Nanobody side chains against a Deinococcus PemK/MazF toxin

This site on a Deinococcus PemK/MazF family toxin, from a type II toxin-antitoxin system, posed a mixed chemical problem. Arginines and lysine lay among threonines, prolines and a tryptophan, so a binder had to cover nonpolar surface while accommodating charged and hydrogen-bonding groups.

Target sequence: MTRGKAYPRGAVVLVDLDPSTGSEQGRKRPCIVLSDMKTVRTSGSRPLYFIVPLTTANKLTGPLAPQLKARPGGLPADSTALIMHARAIDPARIVRQWGTVDAQDVATLQAALRVLAEG

Starting nanobody: DVQLVESGGGVVQPGGSLRLSCVASGYTLDIFEMGWYRQAPGKEREKVAHIDFGGDTHYADSAKGRFTISRDESKNTVYLQMNSLRPEDTAAYYCRAWEARNYKAYWGQGTLVTVSS

Structure prediction before any mutation:
Amino acid sequence: MTRGKAYPRGAVVLVDLDPSTGSEQGRKRPCIVLSDMKTVRTSGSRPLYFIVPLTTANKLTGPLAPQLKARPGGLPADSTALIMHARAIDPARIVRQWGTVDAQDVATLQAALRVLAEG
Amino acid sequence: DVQLVESGGGVVQPGGSLRLSCVASGYTLDIFEMGWYRQAPGKEREKVAHIDFGGDTHYADSAKGRFTISRDESKNTVYLQMNSLRPEDTAAYYCRAWEARNYKAYWGQGTLVTVSS
Repeated sequence: MTRGKAYPRGAVVLVDLDPSTGSEQGRKRPCIVLSDMKTVRTSGSRPLYFIVPLTTANKLTGPLAPQLKARPGGLPADSTALIMHARAIDPARIVRQWGTVDAQDVATLQAALRVLAEG
Repeated sequence: DVQLVESGGGVVQPGGSLRLSCVASGYTLDIFEMGWYRQAPGKEREKVAHIDFGGDTHYADSAKGRFTISRDESKNTVYLQMNSLRPEDTAAYYCRAWEARNYKAYWGQGTLVTVSS
């Protein structure tokens, strides 16, 4: 039995990341959903979504900061994915969906997460 | 629709300061970024600074070190603090909002900044 809106992998969503601690990303920020809808449903518990926050600041480089291009229906602006800030969130934090990135962008983010986890 | 109203322009001597304000009204939840552009007589409009929904800021090289963009989310207002003003900063300054969902820009009507003796 589903509750509320569902956000598939690749959804570009506005997420309220407050409150935050230390070097964590805060405020409302665009993010990309990477979790599979099959894995977010759990019987008897609140579902969680796995997201990667984005920034438009061009201060970060390297394999954990993939660059993604804006396009209509997808990202609203050229963005850098903040792989080190990827996290699970409660769907109550999701304000709205702004678009969906394509499979190539998803694959790019998945590859960056693999680098983070494996070196 | 989104409406943007600029204020704070005026005449100031070289070396002086001005603070521009841009108040956004209407349906603002889809605005991804807001910023300032300027256009001097006979020149093309150019970006000065913008701030995105996450609070990340960007500046043109001509503005770095002298201008600061900031946002008050409770008032739907974006500010441009302009310090150490020079005659070449004389221009009409326009607020711009970029809407994420419809991929659309909104512009204010502009506020004039004149830097002269």

Nothing here was measured: all structures and binding effects were predictions. Numbering runs sequentially along each chain, without an antibody scheme, and "the parent" means the best design at that point.

Initially, the binder's CDR1 met target Arg96, Trp98 and a patch around Pro30 and Pro76. CDR2 lay against target Leu14, Lys28, Arg29 and the Thr56 loop, while CDR3 reached target Arg71, Pro72, Pro76 and Trp98.

1. R101K+Y103D produced far looser predicted binding than the parent. Binder Tyr103 had rested against target Arg71, Pro72 and Pro76, and binder Arg101 had hydrogen-bonded to the backbone of target Gln97. The mutant could not be placed reliably. Replacing a ring with a carboxylate beside two prolines was a plausible cost, though neither change was tested alone.

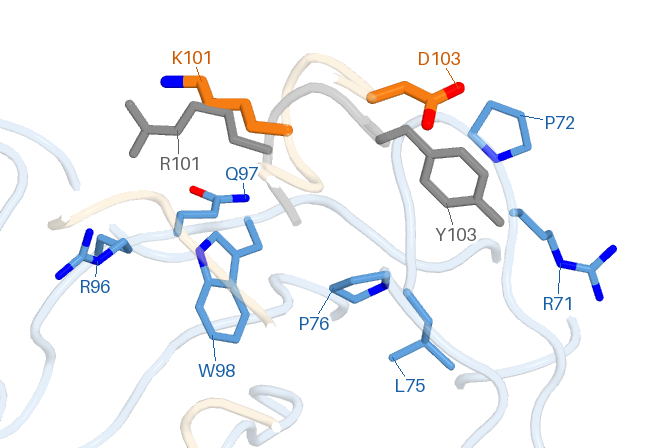
Y103D and R101K near target Arg71, Pro76 and Gln97, with old side chains gray, new ones orange and target residues blue. These views use one predicted model apiece and draw its polar contacts as dashes; the text follows the consensus of the predictions, so the two can differ.

2. With F32Y+Y103M, binding was expected to increase greatly, and this became the parent. Binder Tyr32 kept the ring contacts with target Pro30, Thr56, Pro76, Ala77 and Trp98 and added a hydrogen bond to Ser79. Binder Met103 covered the same residues as the tyrosine it replaced. Hydrogen bonding to target Thr56 shifted from binder His58 to Glu33 and His50. The new hydroxyl offered an attractive explanation, but the gain belonged to the pair.

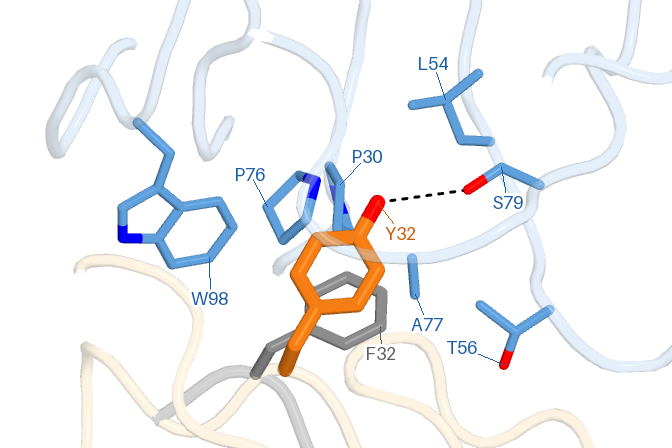
F32Y among target Pro30, Thr56, Pro76, Ser79 and Trp98.

3. The modelled grip of the D30V mutant loosened sharply. Binder Asp30 had formed a salt bridge with target Arg96 and a hydrogen bond with target Trp98. Valine could supply neither, which probably explained the loss, although no dependable complex emerged to inspect.

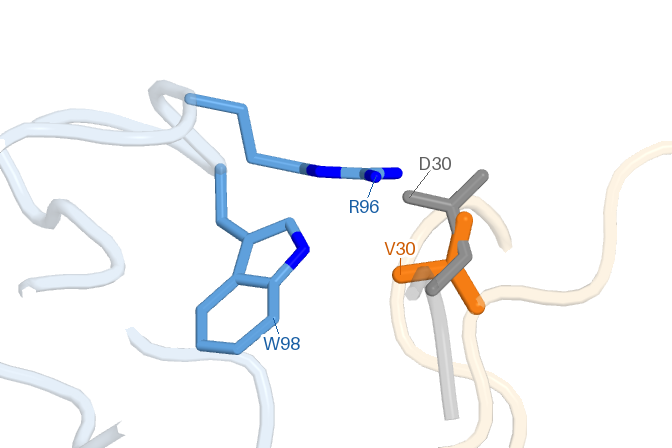
D30V beside target Arg96 and Trp98.

4. Y32I+W98I gave much weaker predicted binding than the parent. Binder Tyr32 had spanned the patch around target Pro30 and bonded to Ser79, while the binder's Trp98 had bonded to the backbone of target Pro76. The new arrangement was uncertain, but isoleucine lacked both the reach and the polar groups of the residues it replaced.

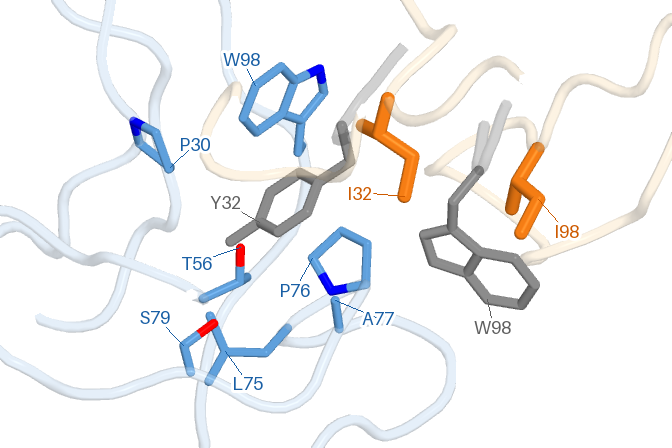
Y32I and W98I with target Pro30, Pro76, Ala77 and Ser79.

5. With D52N+F53M, binding was expected to fall steeply. Binder Asp52 had hydrogen-bonded to target Thr55 and the Thr56 backbone, whereas asparagine bonded only to Thr56. Binder Phe53 had covered target Leu14, Lys28, Pro30 and Trp98, of which methionine retained just Leu14. A new salt bridge from binder Glu73 to target Lys28 apparently could not compensate.

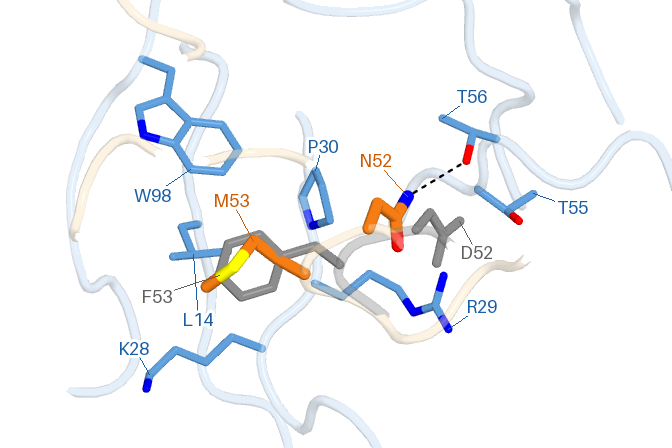
F53M and D52N near target Leu14, Lys28, Thr55 and Thr56.

6. The computed grip of D52T+M103I slackened greatly. The changes removed the binder carboxylate that bonded to target Thr55 and Thr56, and the flexible methionine lying along target Arg71, Pro72 and Pro76. Both replacements branched close to the backbone and may have fitted poorly, but there was no trustworthy structure to check.

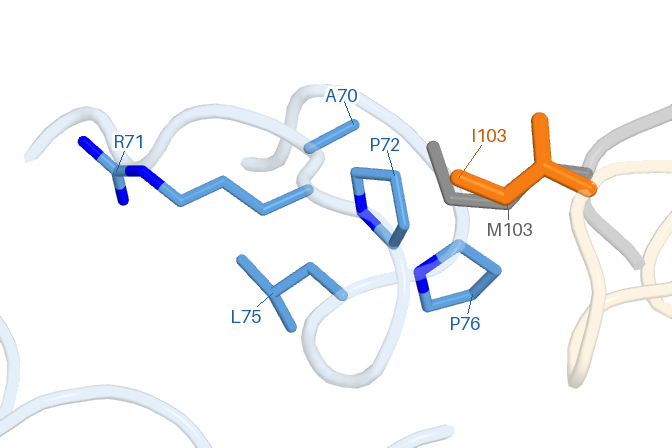
M103I beside target Ala70, Arg71, Pro72 and Pro76.

7. F53H+W98L produced tighter predicted binding, and both changes were carried forward. Binder His53 stayed against target Leu14 and Trp98, exchanging packing with Lys28 and Pro30 for a hydrogen bond to the Lys28 backbone. Binder Leu98 gave up tryptophan's hydrogen bond and nestled against target Pro76 and Ala77, a reasonable match for an aliphatic side chain. Either exchange could have driven the gain.

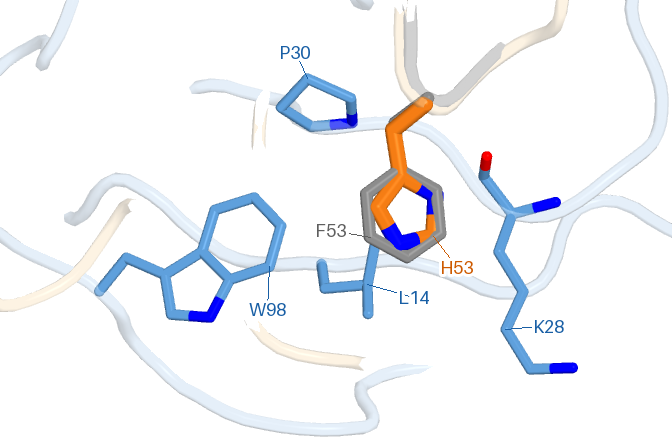
F53H with target Leu14, Lys28, Pro30 and Trp98.

8. With E99P, binding was expected to increase, making this the new parent. Binder residue 99 only grazed target Pro76 before and after, so its own contacts did not explain the result. Proline may have steadied CDR3. Elsewhere, binder Arg101 gained a bond to the target Gln97 backbone, binder Asp30 settled against target Trp98, and binder His53 traded its bond to target Lys28 for packing.

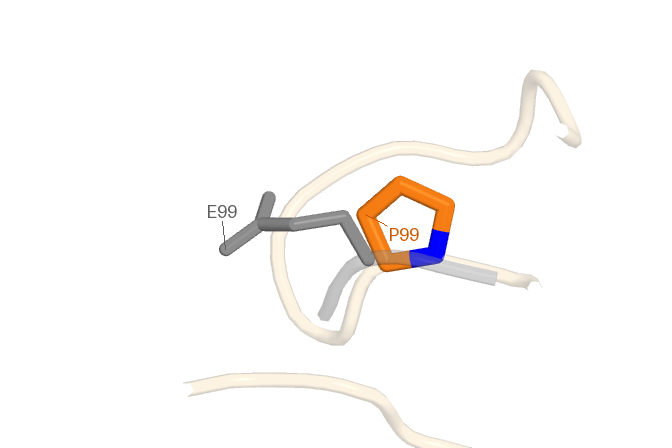
E99P, with no target residue close enough to be drawn.

9. The predicted grip of L29E+D52T loosened markedly. Binder Leu29 had only brushed target Arg96, and glutamate found no lasting partner despite its complementary charge. Binder Thr52 lost the aspartate's bonds to target Thr55 and Thr56, and binder Tyr32 lost its bond to target Ser79. This second setback involving D52T pointed toward a need for aspartate, without isolating it.

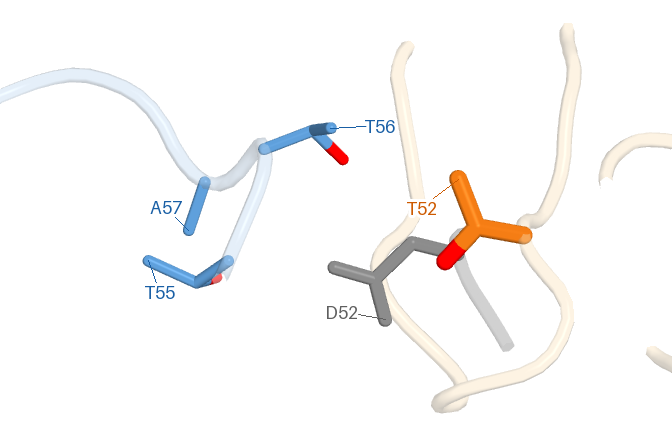
D52T beside target Thr55, Thr56 and Ala57.

10. G54L+A100S produced far looser computed binding than the parent. The backbone of binder Gly54 had bonded to target Arg29, and binder Ala100 had touched target Trp98. No reliable placement was found for the mutant. Leucine might have crowded CDR2, or serine might have been too polar against the indole.

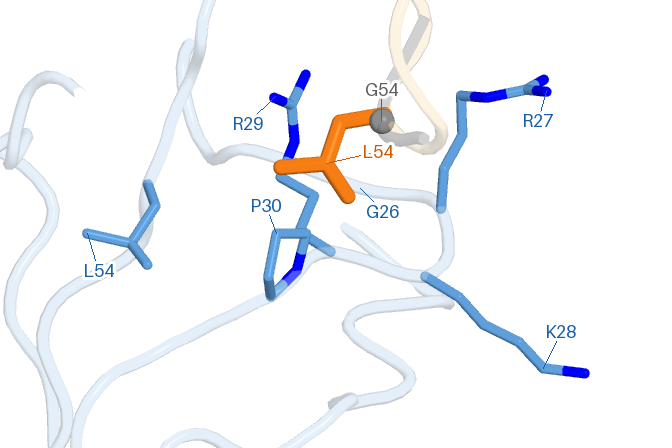
G54L laid onto the parent's pose, near target Arg27, Lys28, Arg29 and Pro30.

11. With L29V+A100I+N102D, binding was expected to decrease greatly. Binder Ile100 reached target Pro76 as well as Trp98, but binder Val29 and Asp102 lost their predecessors' faint contacts with target Arg96 and Pro76, respectively. Binder Arg101 also let go of target Gln97 and Trp98. The added packing may have come at the price of a disturbed CDR3.

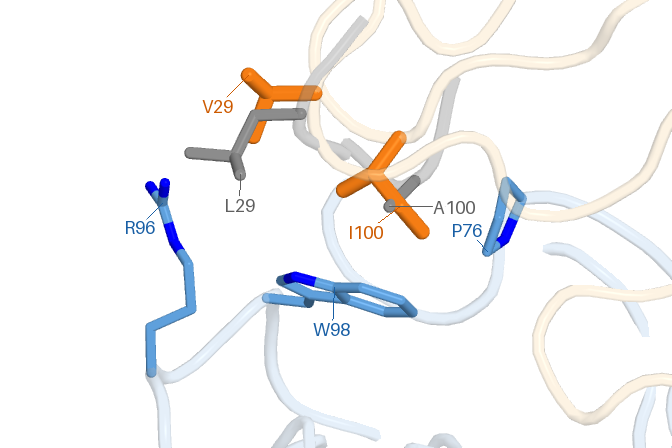
A100I and L29V with target Pro76, Arg96 and Trp98.

12. The modelled grip of E33L+H53F+G54P tightened, and this mutant became the parent. Binder Leu33 gave up glutamate's hydrogen bond to target Thr56, while binder His50 and Asp52 closed against that threonine, Asp52 releasing target Thr55. The restored Phe53 kept histidine's packing partners. Binder Pro54 lay against target Arg29 and Pro30, its backbone now bonding to Arg27 instead of Arg29. Its ring may have added useful surface and rigidity, though the changes were not separated.

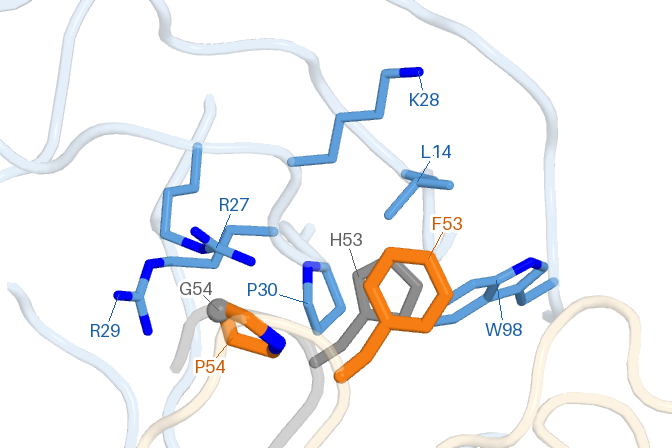
H53F and G54P near target Leu14, Arg27, Arg29 and Pro30.

13. D30G+F53L gave much looser predicted binding than the parent. Binder Gly30 lost all of aspartate's contacts with target Arg96 and Trp98. Binder Leu53 held target Leu14 but no longer reached Lys28 or Trp98, much as methionine had behaved. Both changes took partners away from the target tryptophan, and both may have contributed.

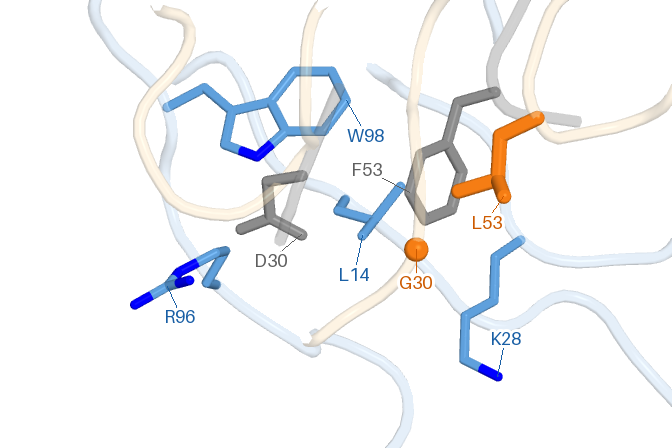
F53L and D30G with target Leu14, Lys28, Arg96 and Trp98.

14. With H58Y+M103Y, binding was expected to stay about level, so the parent was retained. Either ring at binder position 58 leaned on target Asn58. Binder Tyr103 kept target Arg71 and Pro72 but lost methionine's contacts with Ala70 and Pro76. Unless opposing effects cancelled, both positions tolerated these swaps.

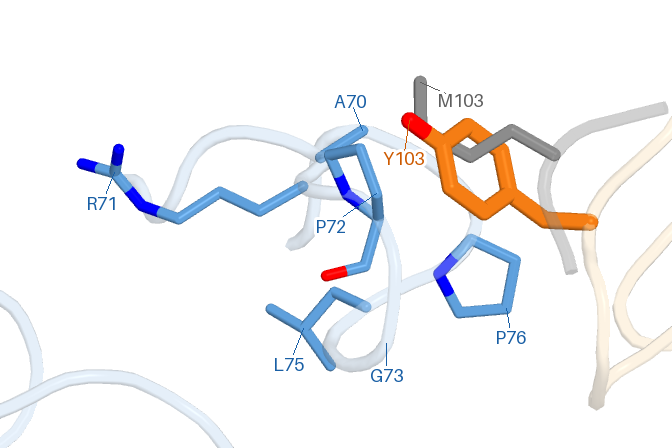
M103Y beside target Ala70, Arg71, Pro72 and Pro76.

15. The computed grip of L33G+A100S weakened severely. Binder Leu33 had only skimmed target Thr56 and Ala77, while binder Ala100 had sat against target Trp98. The mutant's position on the target was unresolved. A100S had now appeared in two large losses, but glycine could also have made the end of CDR1 too flexible.

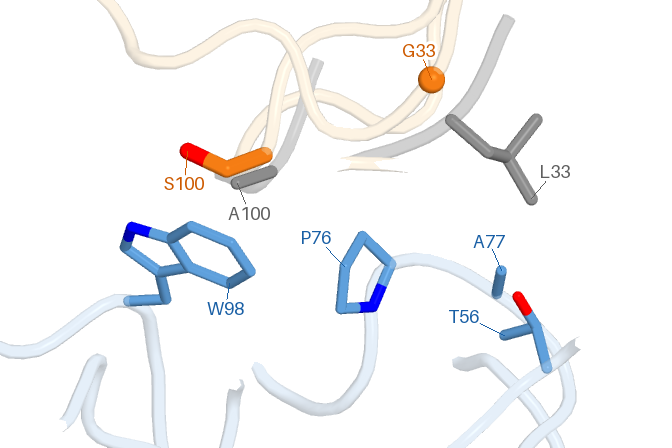
A100S and L33G near target Thr56, Pro76, Ala77 and Trp98.

16. Y32R produced looser predicted binding than the parent. Binder Arg32 still touched target Pro76 and Trp98, but lost tyrosine's contacts with Pro30, Thr56 and Ala77 and its bond to Ser79. This single change suggested that a long, charged chain was a poor substitute for a broad ring in this largely nonpolar patch.

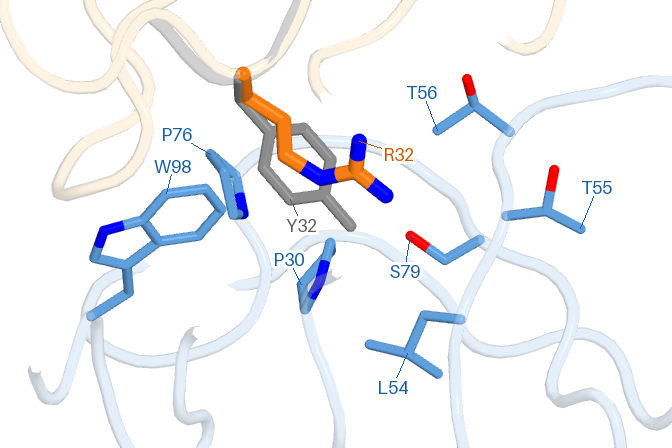
Y32R among target Pro30, Thr56, Pro76, Ser79 and Trp98.

17. With D30L+Y59F, binding was expected to drop far below the parent's. Binder Leu30 still touched target Trp98, but without the hydrogen bond to it or the salt bridge to Arg96. Binder Phe59 preserved the backbone bond to target Asn58. Given the D30V result, losing aspartate was the likelier cause.

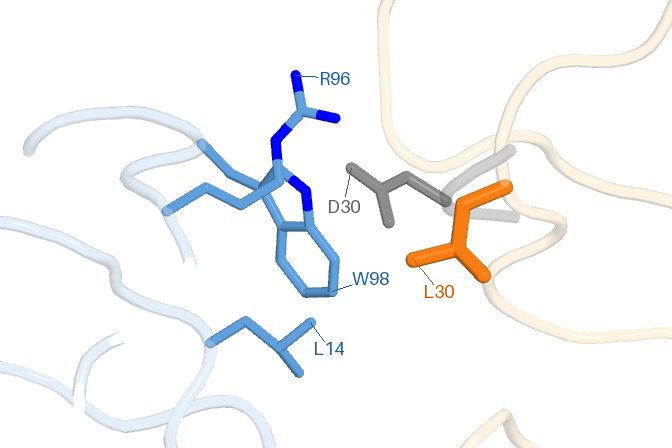
D30L beside target Leu14, Arg96 and Trp98.

18. The predicted grip of Y59H neither tightened nor loosened appreciably, and the parent stayed. Binder Tyr59 had bonded through its backbone to target Asn58, whereas histidine made no persistent contact. Binder His58 also left that asparagine, suggesting that this edge of the interface contributed little.

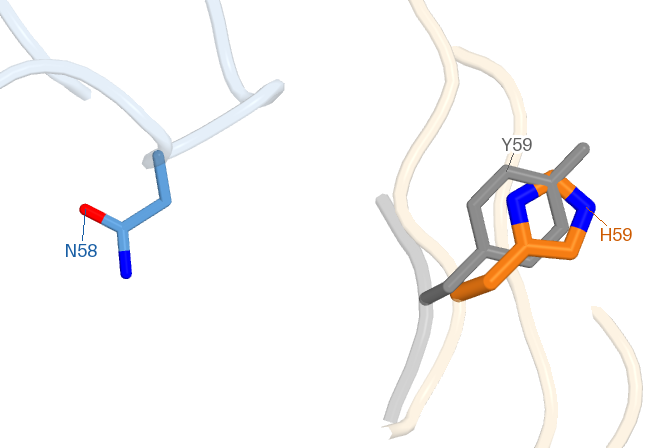
Y59H near target Asn58.

The best design overall was mutant 12, carrying F32Y+E33L+G54P+W98L+E99P+Y103M relative to the start. It was predicted to bind far better than the starting nanobody, with a confidently modelled interface.

Final sequence: DVQLVESGGGVVQPGGSLRLSCVASGYTLDIYLMGWYRQAPGKEREKVAHIDFPGDTHYADSAKGRFTISRDESKNTVYLQMNSLRPEDTAAYYCRALPARNMKAYWGQGTLVTVSS

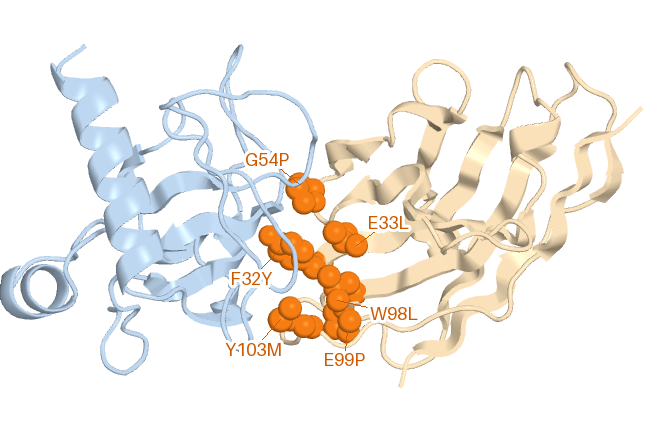
The whole final complex, with the target pale blue, the binder pale orange and side chains that differ from the start as orange spheres.

The predictions most clearly favored two CDR1 residues: Asp30, pairing with target Arg96 and Trp98, and Tyr32, covering the patch around target Pro30 and Pro76 while bonding to Ser79. In CDR2, on evidence from combined changes, they favored Asp52 against the target's Thr56 loop, a ring such as Phe or His at 53 against target Leu14 and Trp98, and Pro54 beside target Arg29 and Pro30.

In CDR3, Pro99 improved predicted binding by itself, perhaps through loop shape. The favored residues around it were nonpolar: Leu98 on target Pro76 and Ala77, a small Ala100 on target Trp98, and Met103 along target Arg71 and Pro72, where tyrosine also seemed acceptable.

The predictions argued against removing the binder's carboxylate at 30 or putting arginine at 32. Less directly, they disfavored Asn or Thr at 52, aliphatic replacements for the rings at 32 and 53, Ser at 100 and Asp at 103. Binder positions 58 and 59 appeared to leave room for variation among ring-bearing side chains.